Interviewer: The target is a thioester dehydrase from Shewanella: MTKSQLPHVLEHQSDACSASWRLQIAADHPAFAGHFPDHPILPGVVQLDWAVRMGCQQFGYPLAIAQIEVLKFQQLIVPNTQVTLTIKHDVAKQKLQFSLTDGERRFASGRIAFGTEANP

The starting binder is a nanobody: EVQLVESGGGLVQPGGSLRLSCAASGSILYIFDMAWYRQAPGKGRELVAGIIDGIGPGYADSVKGRFTISRDNAKNTLYLQMNSLRPEDTAVYYCAFLILNIRGLSSYYYWGQGTLVTVSS

Backbone model:
């Protein structure tokens, strides 16, 4: 799988240890192609790719991921959905915790670890 | 290298049952999608049933109530229980997994070899 097109960002806020982006998941986004005809669903791997790329850019990490932890998908994302990507940076552990939500709807979450194996 | 190994196809009478299995092996970090597709003679490949991002199952309308998809995550194995089979279910059945490999976000769709299901008197 290659890098997907980043989503359209409606709003973006950040501070030293967190960031959020309000995203428009356009119906014509290339990631829906072939996934699936007549039932377009945003692939989970694309959601993870966006979280990794946007988080690394925001918090200054190279795209050299050591581990993906506690990855969960709870609800499918369909075309024309607006979702909020939230990333919290655990500086001490060098991890990014991400979630994709819309209000009380939870679509996905996970944790991205950099640079080291499991660390106490 | 990831491999998908299918089994369970064959010839069956209308109204009969078959159970298909698809086991994945190799370097697997995460499985995003697990699905069964079929391709009847002269037709395109169509989705039959799927568990997408661990969410599901979902079924094509033509098989709803007759087919049951299930998984054994410990064995990375996907099953399709096919009951009340009809002649129109005749097709080559394929399993497909969207799998994340180690080292970042490199992922691929992997396909089984296909297993023929023939429903005929």
């Amino acid at each position: 799988m290659t890098k997907s097109q980043l989503p359209h960002v409606l709003e973006h806020q950040s501070d030293a240890c967190s960031a959020s982006w309000r995203l428009q998941i356009a119906a014509d986004h290339p990631a829906f192609a072939g996934h699936f005809p007549d039932h377009p669903i945003l692939p989970g791997v694309v959601q993870l790719d966006w979280a990794v790329r946007m988080g690394c850019q925001q918090f200054g990490y190279p795209l050299a991921i050591a581990q993906i932890e506690v990855l969960k998908f709870q609800q499918l994302i369909v075309p024309n959905t607006q979702v909020t990507l939230t990333i919290k940076h655990d500086v001490a552990k060098q991890k990014l915790q991400f979630s994709l939500t819309d209000g009380e709807r939870r679509f996905a979450s996970g944790r991205i670890a950099f640079g080291t194996e499991a660390n106490p | 290298e990831v491999q998908l190994v299918e089994s369970g196809g064959g010839l069956v009478q209308p109204g009969g049952s078959l159970r298909l299995s698809c086991a994945a092996s190799g370097s697997i970090l995460y499985i995003f999608d697990m699905a069964w597709y079929r391709q009847a003679p002269g037709k395109g490949r169509e989705l039959v049933a799927g568990i997408i991002d661990g969410i599901g199952p979902g079924y094509a309308d033509s098989v709803k109530g007759r087919f049951t998809i299930s998984r054994d995550n410990a064995k990375n194995t996907l099953y399709l229980q096919m009951n009340s089979l009809r002649p129109e279910d005749t097709a080559v059945y394929y399993c497909a997994f969207l799998i994340l490999n180690i080292r970042g976000l490199s992922s691929y769709y992997y396909w089984g070899q296909g297993t023929l299901v023939t429903v005929s008197s």

Where do they meet?

Designer: The nanobody covers target loops carrying H35, F36 and L71 through L76, along with helical residues G44, V45 and V52. Numbering runs sequentially along each chain, not by an antibody scheme. Every structure and outcome here comes from computation rather than measurement.

Interviewer: Binder F32, in CDR1, rests against target G44, V45, L71 and F73. Briefly, what does F32N do to binding?

Designer: It is predicted to impair it severely. The variant has no reliable pose, so there are no new contacts to describe. A small, polar asparagine probably cannot replace a ring in that hydrophobic patch.

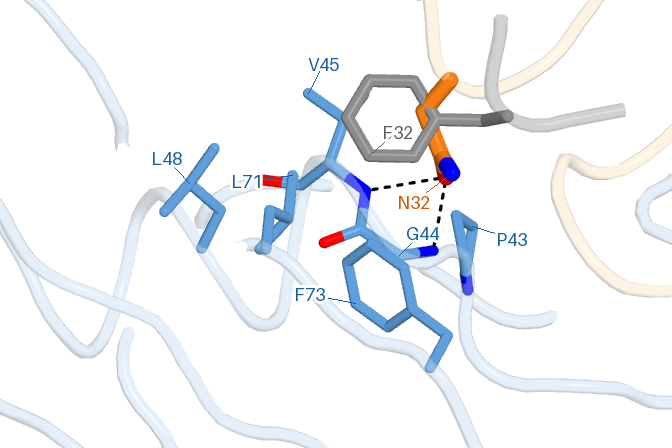
Binder mutation F32N, with the old side chain in gray, the new one in orange, and target residues including V45, L71 and F73 in blue. Here and below, any dashes link polar atoms that lie close in one sampled model; a bond that most other predictions lack is treated as absent in the text.

Interviewer: In CDR3, binder L98 touches target V45. Could L98Y boost affinity?

Designer: No, predicted binding falls sharply, and again the nanobody cannot be placed with confidence. Tyrosine may be too bulky for the space leucine occupies.

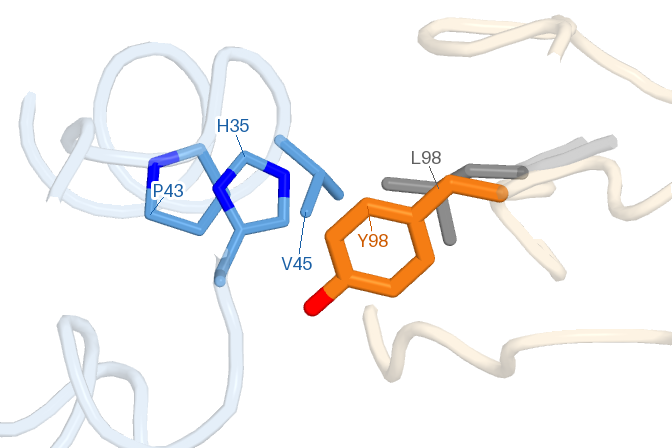
Binder mutation L98Y beside target H35, P43 and V45.

Interviewer: Binder I52 contacts target F36, while binder G104 grazes target I65. Is I52V/G104P better, worse or the same as the starting design?

Designer: Better, by prediction, and it becomes the reference on which the next variants build. Binder V52 keeps the F36 contact, P104 has no stable target partner, and binder L100 now reaches target L48. Proline may stiffen CDR3 in a useful shape, but neither mutation can be credited separately.

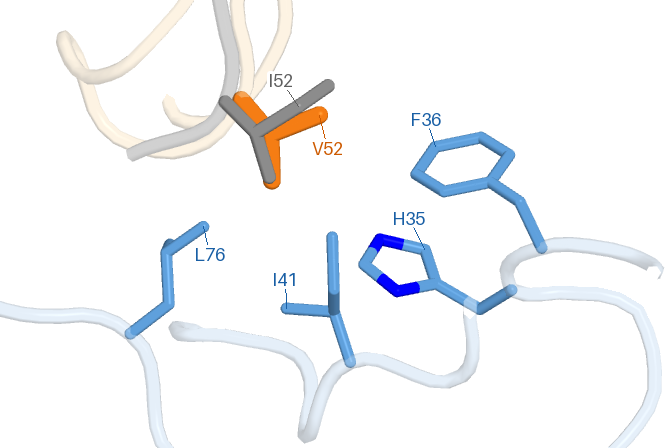
Binder mutation I52V with target H35, F36, I41 and L76.

Interviewer: Binder Y30 lies against target L71 and F73. In short, how does Y30G affect binding?

Designer: It greatly impairs modelled binding, and no dependable pose emerges. Glycine removes the ring and adds flexibility, so it probably both uncovers those hydrophobic residues and loosens CDR1.

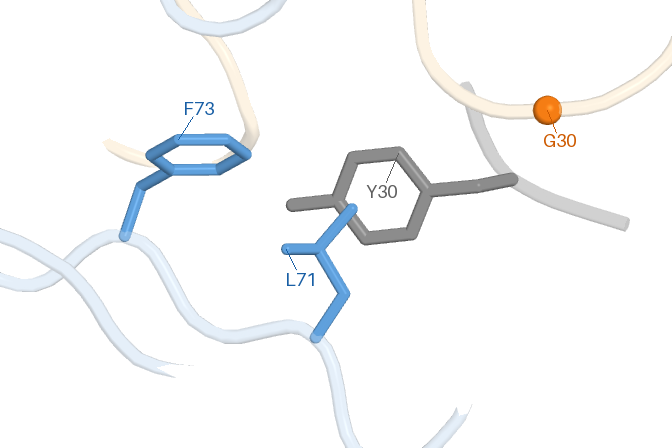
Binder mutation Y30G next to target L71 and F73.

Interviewer: Binder G58, in CDR2, makes no consistent contact with the target. Could G58I strengthen binding?

Designer: Yes, the predicted gain is large, and G58I joins the reference. The isoleucine nestles against target F36, H39 and I41. Binder V52 also reaches I41, and binder R103 hydrogen-bonds to the backbone of target A66. The new side chain likely fills a space that glycine leaves empty, burying nonpolar surface.

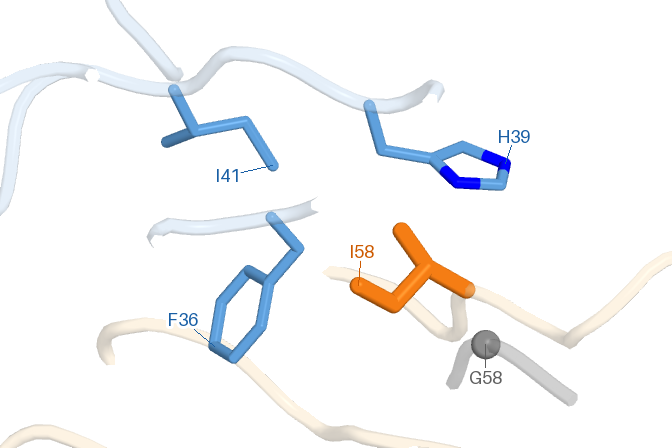
Binder mutation G58I with target F36, H39 and I41.

Interviewer: Binder I58 now has those neighbors, and binder L100 touches target L48 and I68. How does I58R/L100K compare with the reference?

Designer: It is predicted to be far worse. Binder R58 only brushes target I41 and L76, while K100 forms a salt bridge with target D49. Other contacts shift, with binder V52 losing target L76 and binder I55 losing target Q74. The salt bridge apparently cannot repay the lost hydrophobic packing, though either mutation could be responsible.

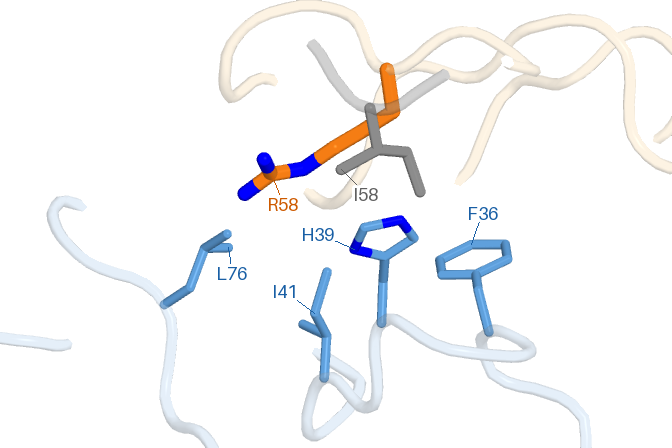
Binder mutation I58R with target F36, H39, I41 and L76.

Interviewer: Binder Y109, in CDR3, just skims target H35. Briefly, Y109W and binding?

Designer: It improves predicted binding and is carried forward. The tryptophan leans on target F36, as does binder D33 now, although binder I102 loses target Q67. The larger ring system probably covers a part of F36 that tyrosine cannot reach.

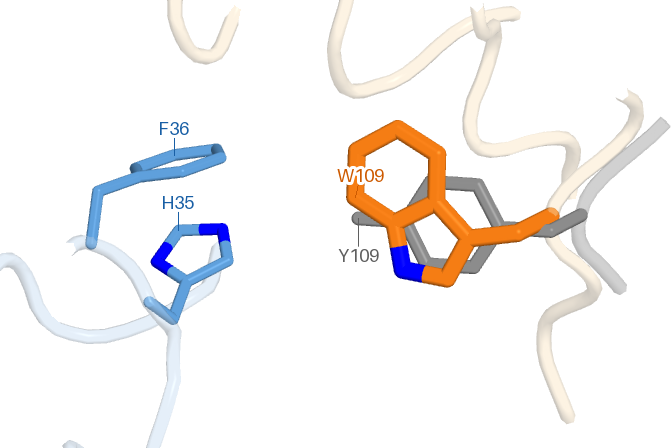
Binder mutation Y109W near target H35 and F36.

Interviewer: Binder D33 hydrogen-bonds to target H35 and touches F36, and binder L105 sits against target L48, D49 and V52. Could D33S/L105I raise affinity?

Designer: No, computed binding drops steeply. Binder S33 hardly reaches H35 or F36, and the backbone of binder Y59 loses its hydrogen bond to target H39. Binder I105 keeps leucine's partners and adds target I65 and I68. That casts suspicion on the serine, but the pair does not isolate it.

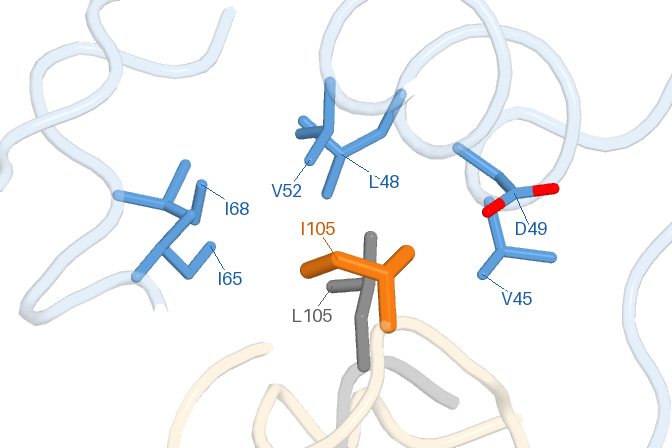
Binder mutation L105I among target V45, L48, D49, V52, I65 and I68.

Interviewer: With binder L105 still on target L48, D49 and V52 in the reference, is L105Q better, worse or the same?

Designer: Worse, according to the prediction. Glutamine leaves that helix for target I65. Binder S107 loses target V45, and the bond from binder Y59 to target H39 disappears. A polar amide probably suits the helix's nonpolar side chains less well than leucine does.

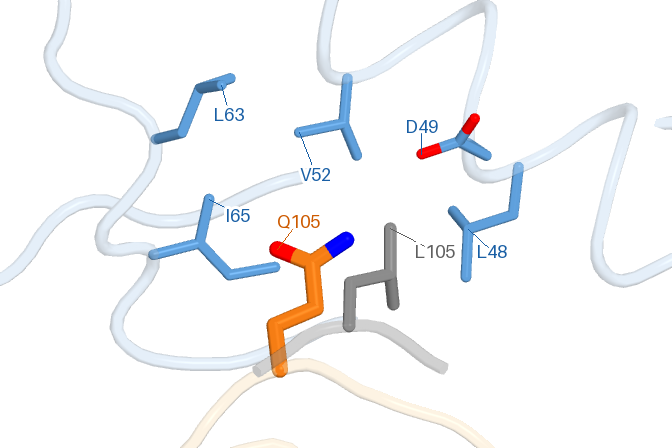
Binder mutation L105Q with target L48, D49, V52, L63 and I65.

Interviewer: The binder's own V52 touches target F36, I41 and L76. In brief, what is the effect of V52Y?

Designer: It badly impairs expected binding. Tyrosine keeps those partners and adds target H35, while binder D33 loses F36. The contacts alone do not explain so large a drop. Since both isoleucine and valine fit here, the ring may be crowding its neighbors.

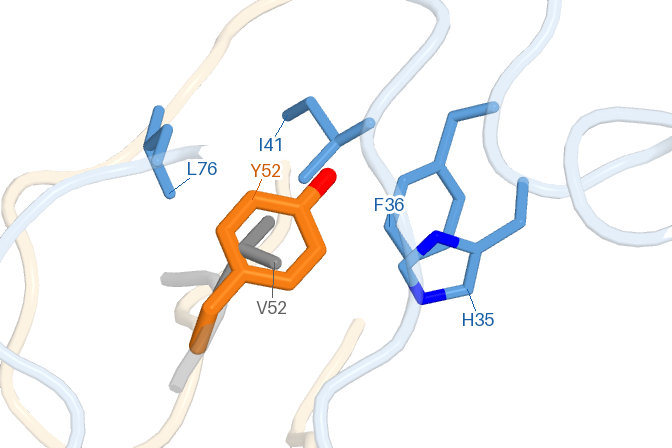
Binder mutation V52Y with target H35, F36, I41 and L76.

Interviewer: Back to binder D33, with its hydrogen bond to target H35 and its contact with F36. Could D33K tighten binding?

Designer: No, binding is predicted to weaken greatly. Lysine retains both interactions, but binder F32, V52 and D53 lose target L71, L76 and F73, respectively. Accommodating a longer side chain of opposite charge may shift the surrounding loops, so a preserved hydrogen bond is no guarantee of a preserved interface.

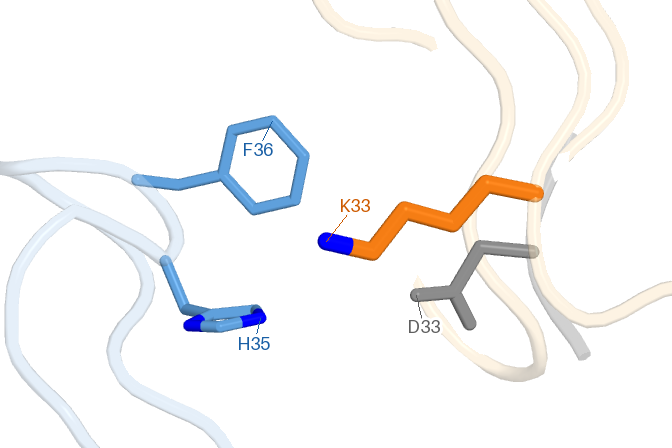
Binder mutation D33K beside target H35 and F36.

Interviewer: L105D replaces the binder leucine that lies on target L48, D49 and V52. Is it better than the reference, worse or level?

Designer: Far worse in the model. Aspartate loses the helix and only grazes target M1, and binder S107 comes off target V45. A carboxylate is costly to bury, and target D49 may repel it as well.

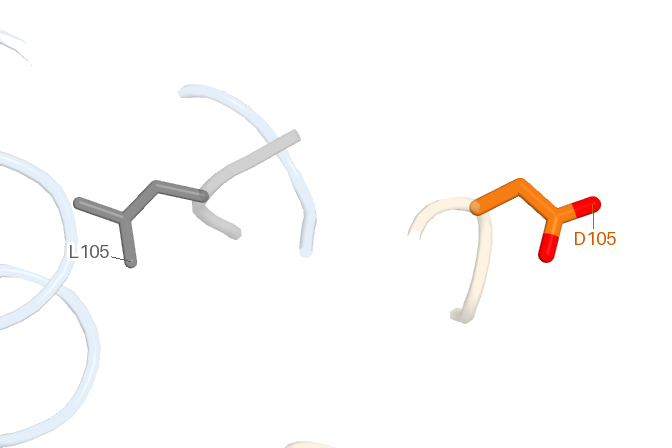
Binder mutation L105D, with the old binder overlaid on the new pose and no target residue close enough to draw.

Interviewer: Binder I55 spans target F73, Q74, Q75 and L76, and binder I58 meets target F36, H39 and I41. Briefly, I55A/I58Y and binding?

Designer: The pair strongly impairs predicted binding. Alanine keeps only L76, while tyrosine holds F36 but trades H39 and I41 for target P37. Binder D53 also loses its hydrogen bond to the backbone of target G44. Shrinking one side chain while enlarging another may unseat CDR2, though their shares of the loss are unknown.

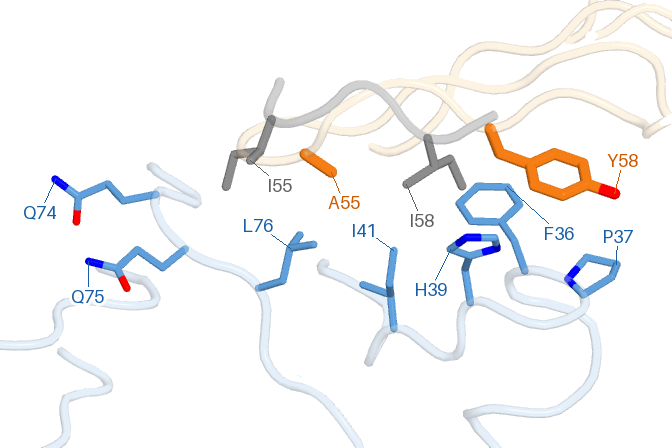
Binder mutations I55A/I58Y with target F36, P37, H39, I41, Q74, Q75 and L76.

Interviewer: In the present reference, binder R103 only brushes target I65 and A66. Could R103T boost affinity?

Designer: No, predicted binding stays about level, so the reference keeps arginine. Threonine makes no lasting target contact, which suggests that this side chain contributes little.

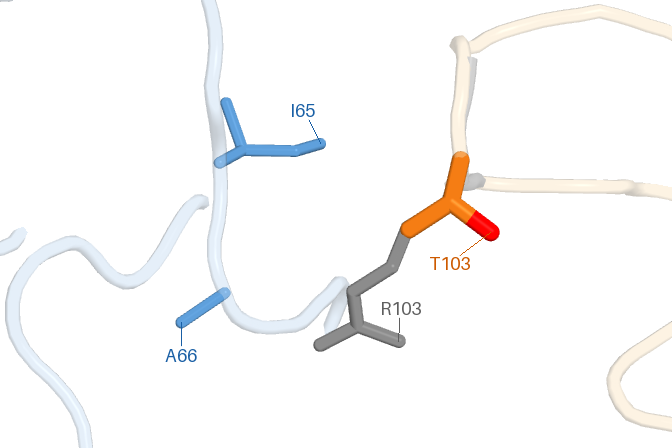
Binder mutation R103T near target I65 and A66.

Interviewer: I55V trims the binder isoleucine lying along target F73 through L76. Is that variant better, worse or the same?

Designer: It is predicted to be worse. Valine touches only L76. Binder Y59 also loses its backbone bond to target H39, and binder D61 comes near the like-charged target D38. Isoleucine's extra carbon seems to provide the reach needed along this loop.

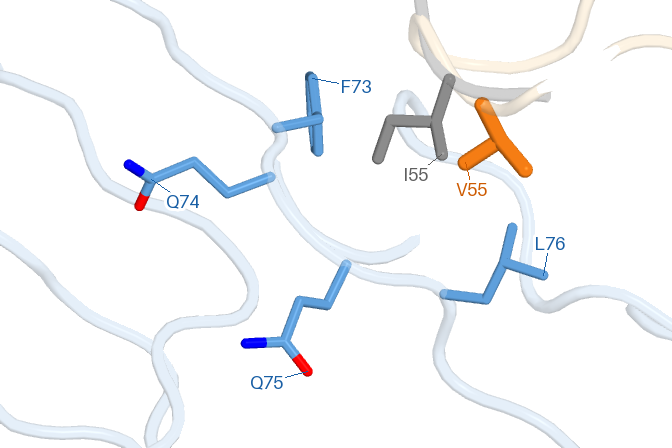
Binder mutation I55V alongside target F73, Q74, Q75 and L76.

Interviewer: What does L105T do to binding, with threonine replacing the binder leucine on target L48, D49 and V52?

Designer: It impairs computed binding heavily. Threonine has only glancing contact with target M1 and I65. As it is uncharged, repulsion cannot account for every loss at this position. The likelier common cause is lost hydrophobic packing against the helix.

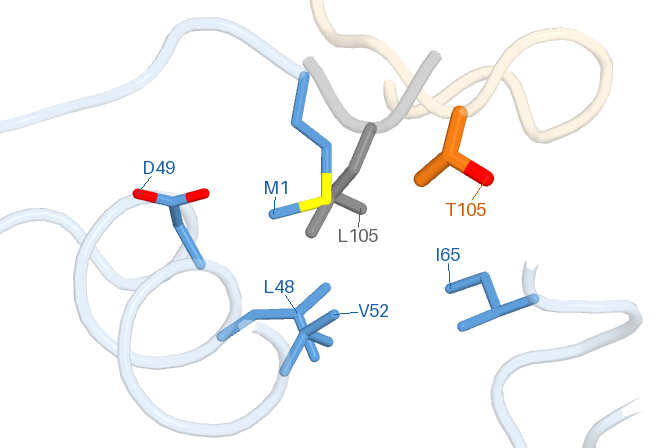
Binder mutation L105T with target M1, L48, D49, V52 and I65.

Interviewer: Which design is best overall?

Designer: The one carrying I52V/G58I/G104P/Y109W. Its interface is confidently modelled, and it is predicted to bind far better than the starting nanobody. Its sequence is: EVQLVESGGGLVQPGGSLRLSCAASGSILYIFDMAWYRQAPGKGRELVAGIVDGIGPIYADSVKGRFTISRDNAKNTLYLQMNSLRPEDTAVYYCAFLILNIRPLSSYWYWGQGTLVTVSS

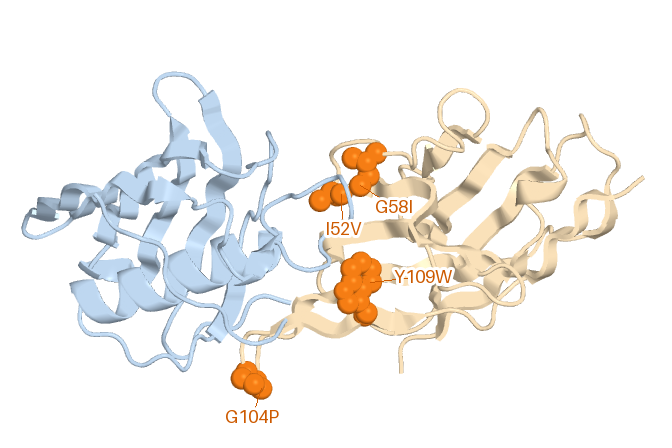
The final complex, with the target in pale blue, the binder in pale orange, and the side chains of I52V/G58I/G104P/Y109W as orange spheres.

Interviewer: What does this target want from a binder?

Designer: The predictions favor closely fitted hydrophobic side chains. Target L71 and F73 call for the aromatic rings of binder Y30 and F32, with isoleucine at binder position 55 stretching along target F73 through L76. Target F36 is best surrounded, by binder L47 from the framework, a compact aliphatic residue at 52, isoleucine at 58 and tryptophan at 109. The target helix bearing L48, D49 and V52 favors leucine at binder position 105 over glutamine, threonine or aspartate.

The favored design also keeps hydrogen bonds from binder D33 to target H35, from binder D53 to the target G44 backbone, and from the binder Y59 backbone to target H39. Binder position 103 appears more forgiving.

On the binder, the predictions argue against removing the CDR1 rings, shortening I55, putting tyrosine at 52 or 98, or placing lysine at 33. They give little reason to accept a new contact, even a salt bridge, at the expense of existing hydrophobic packing.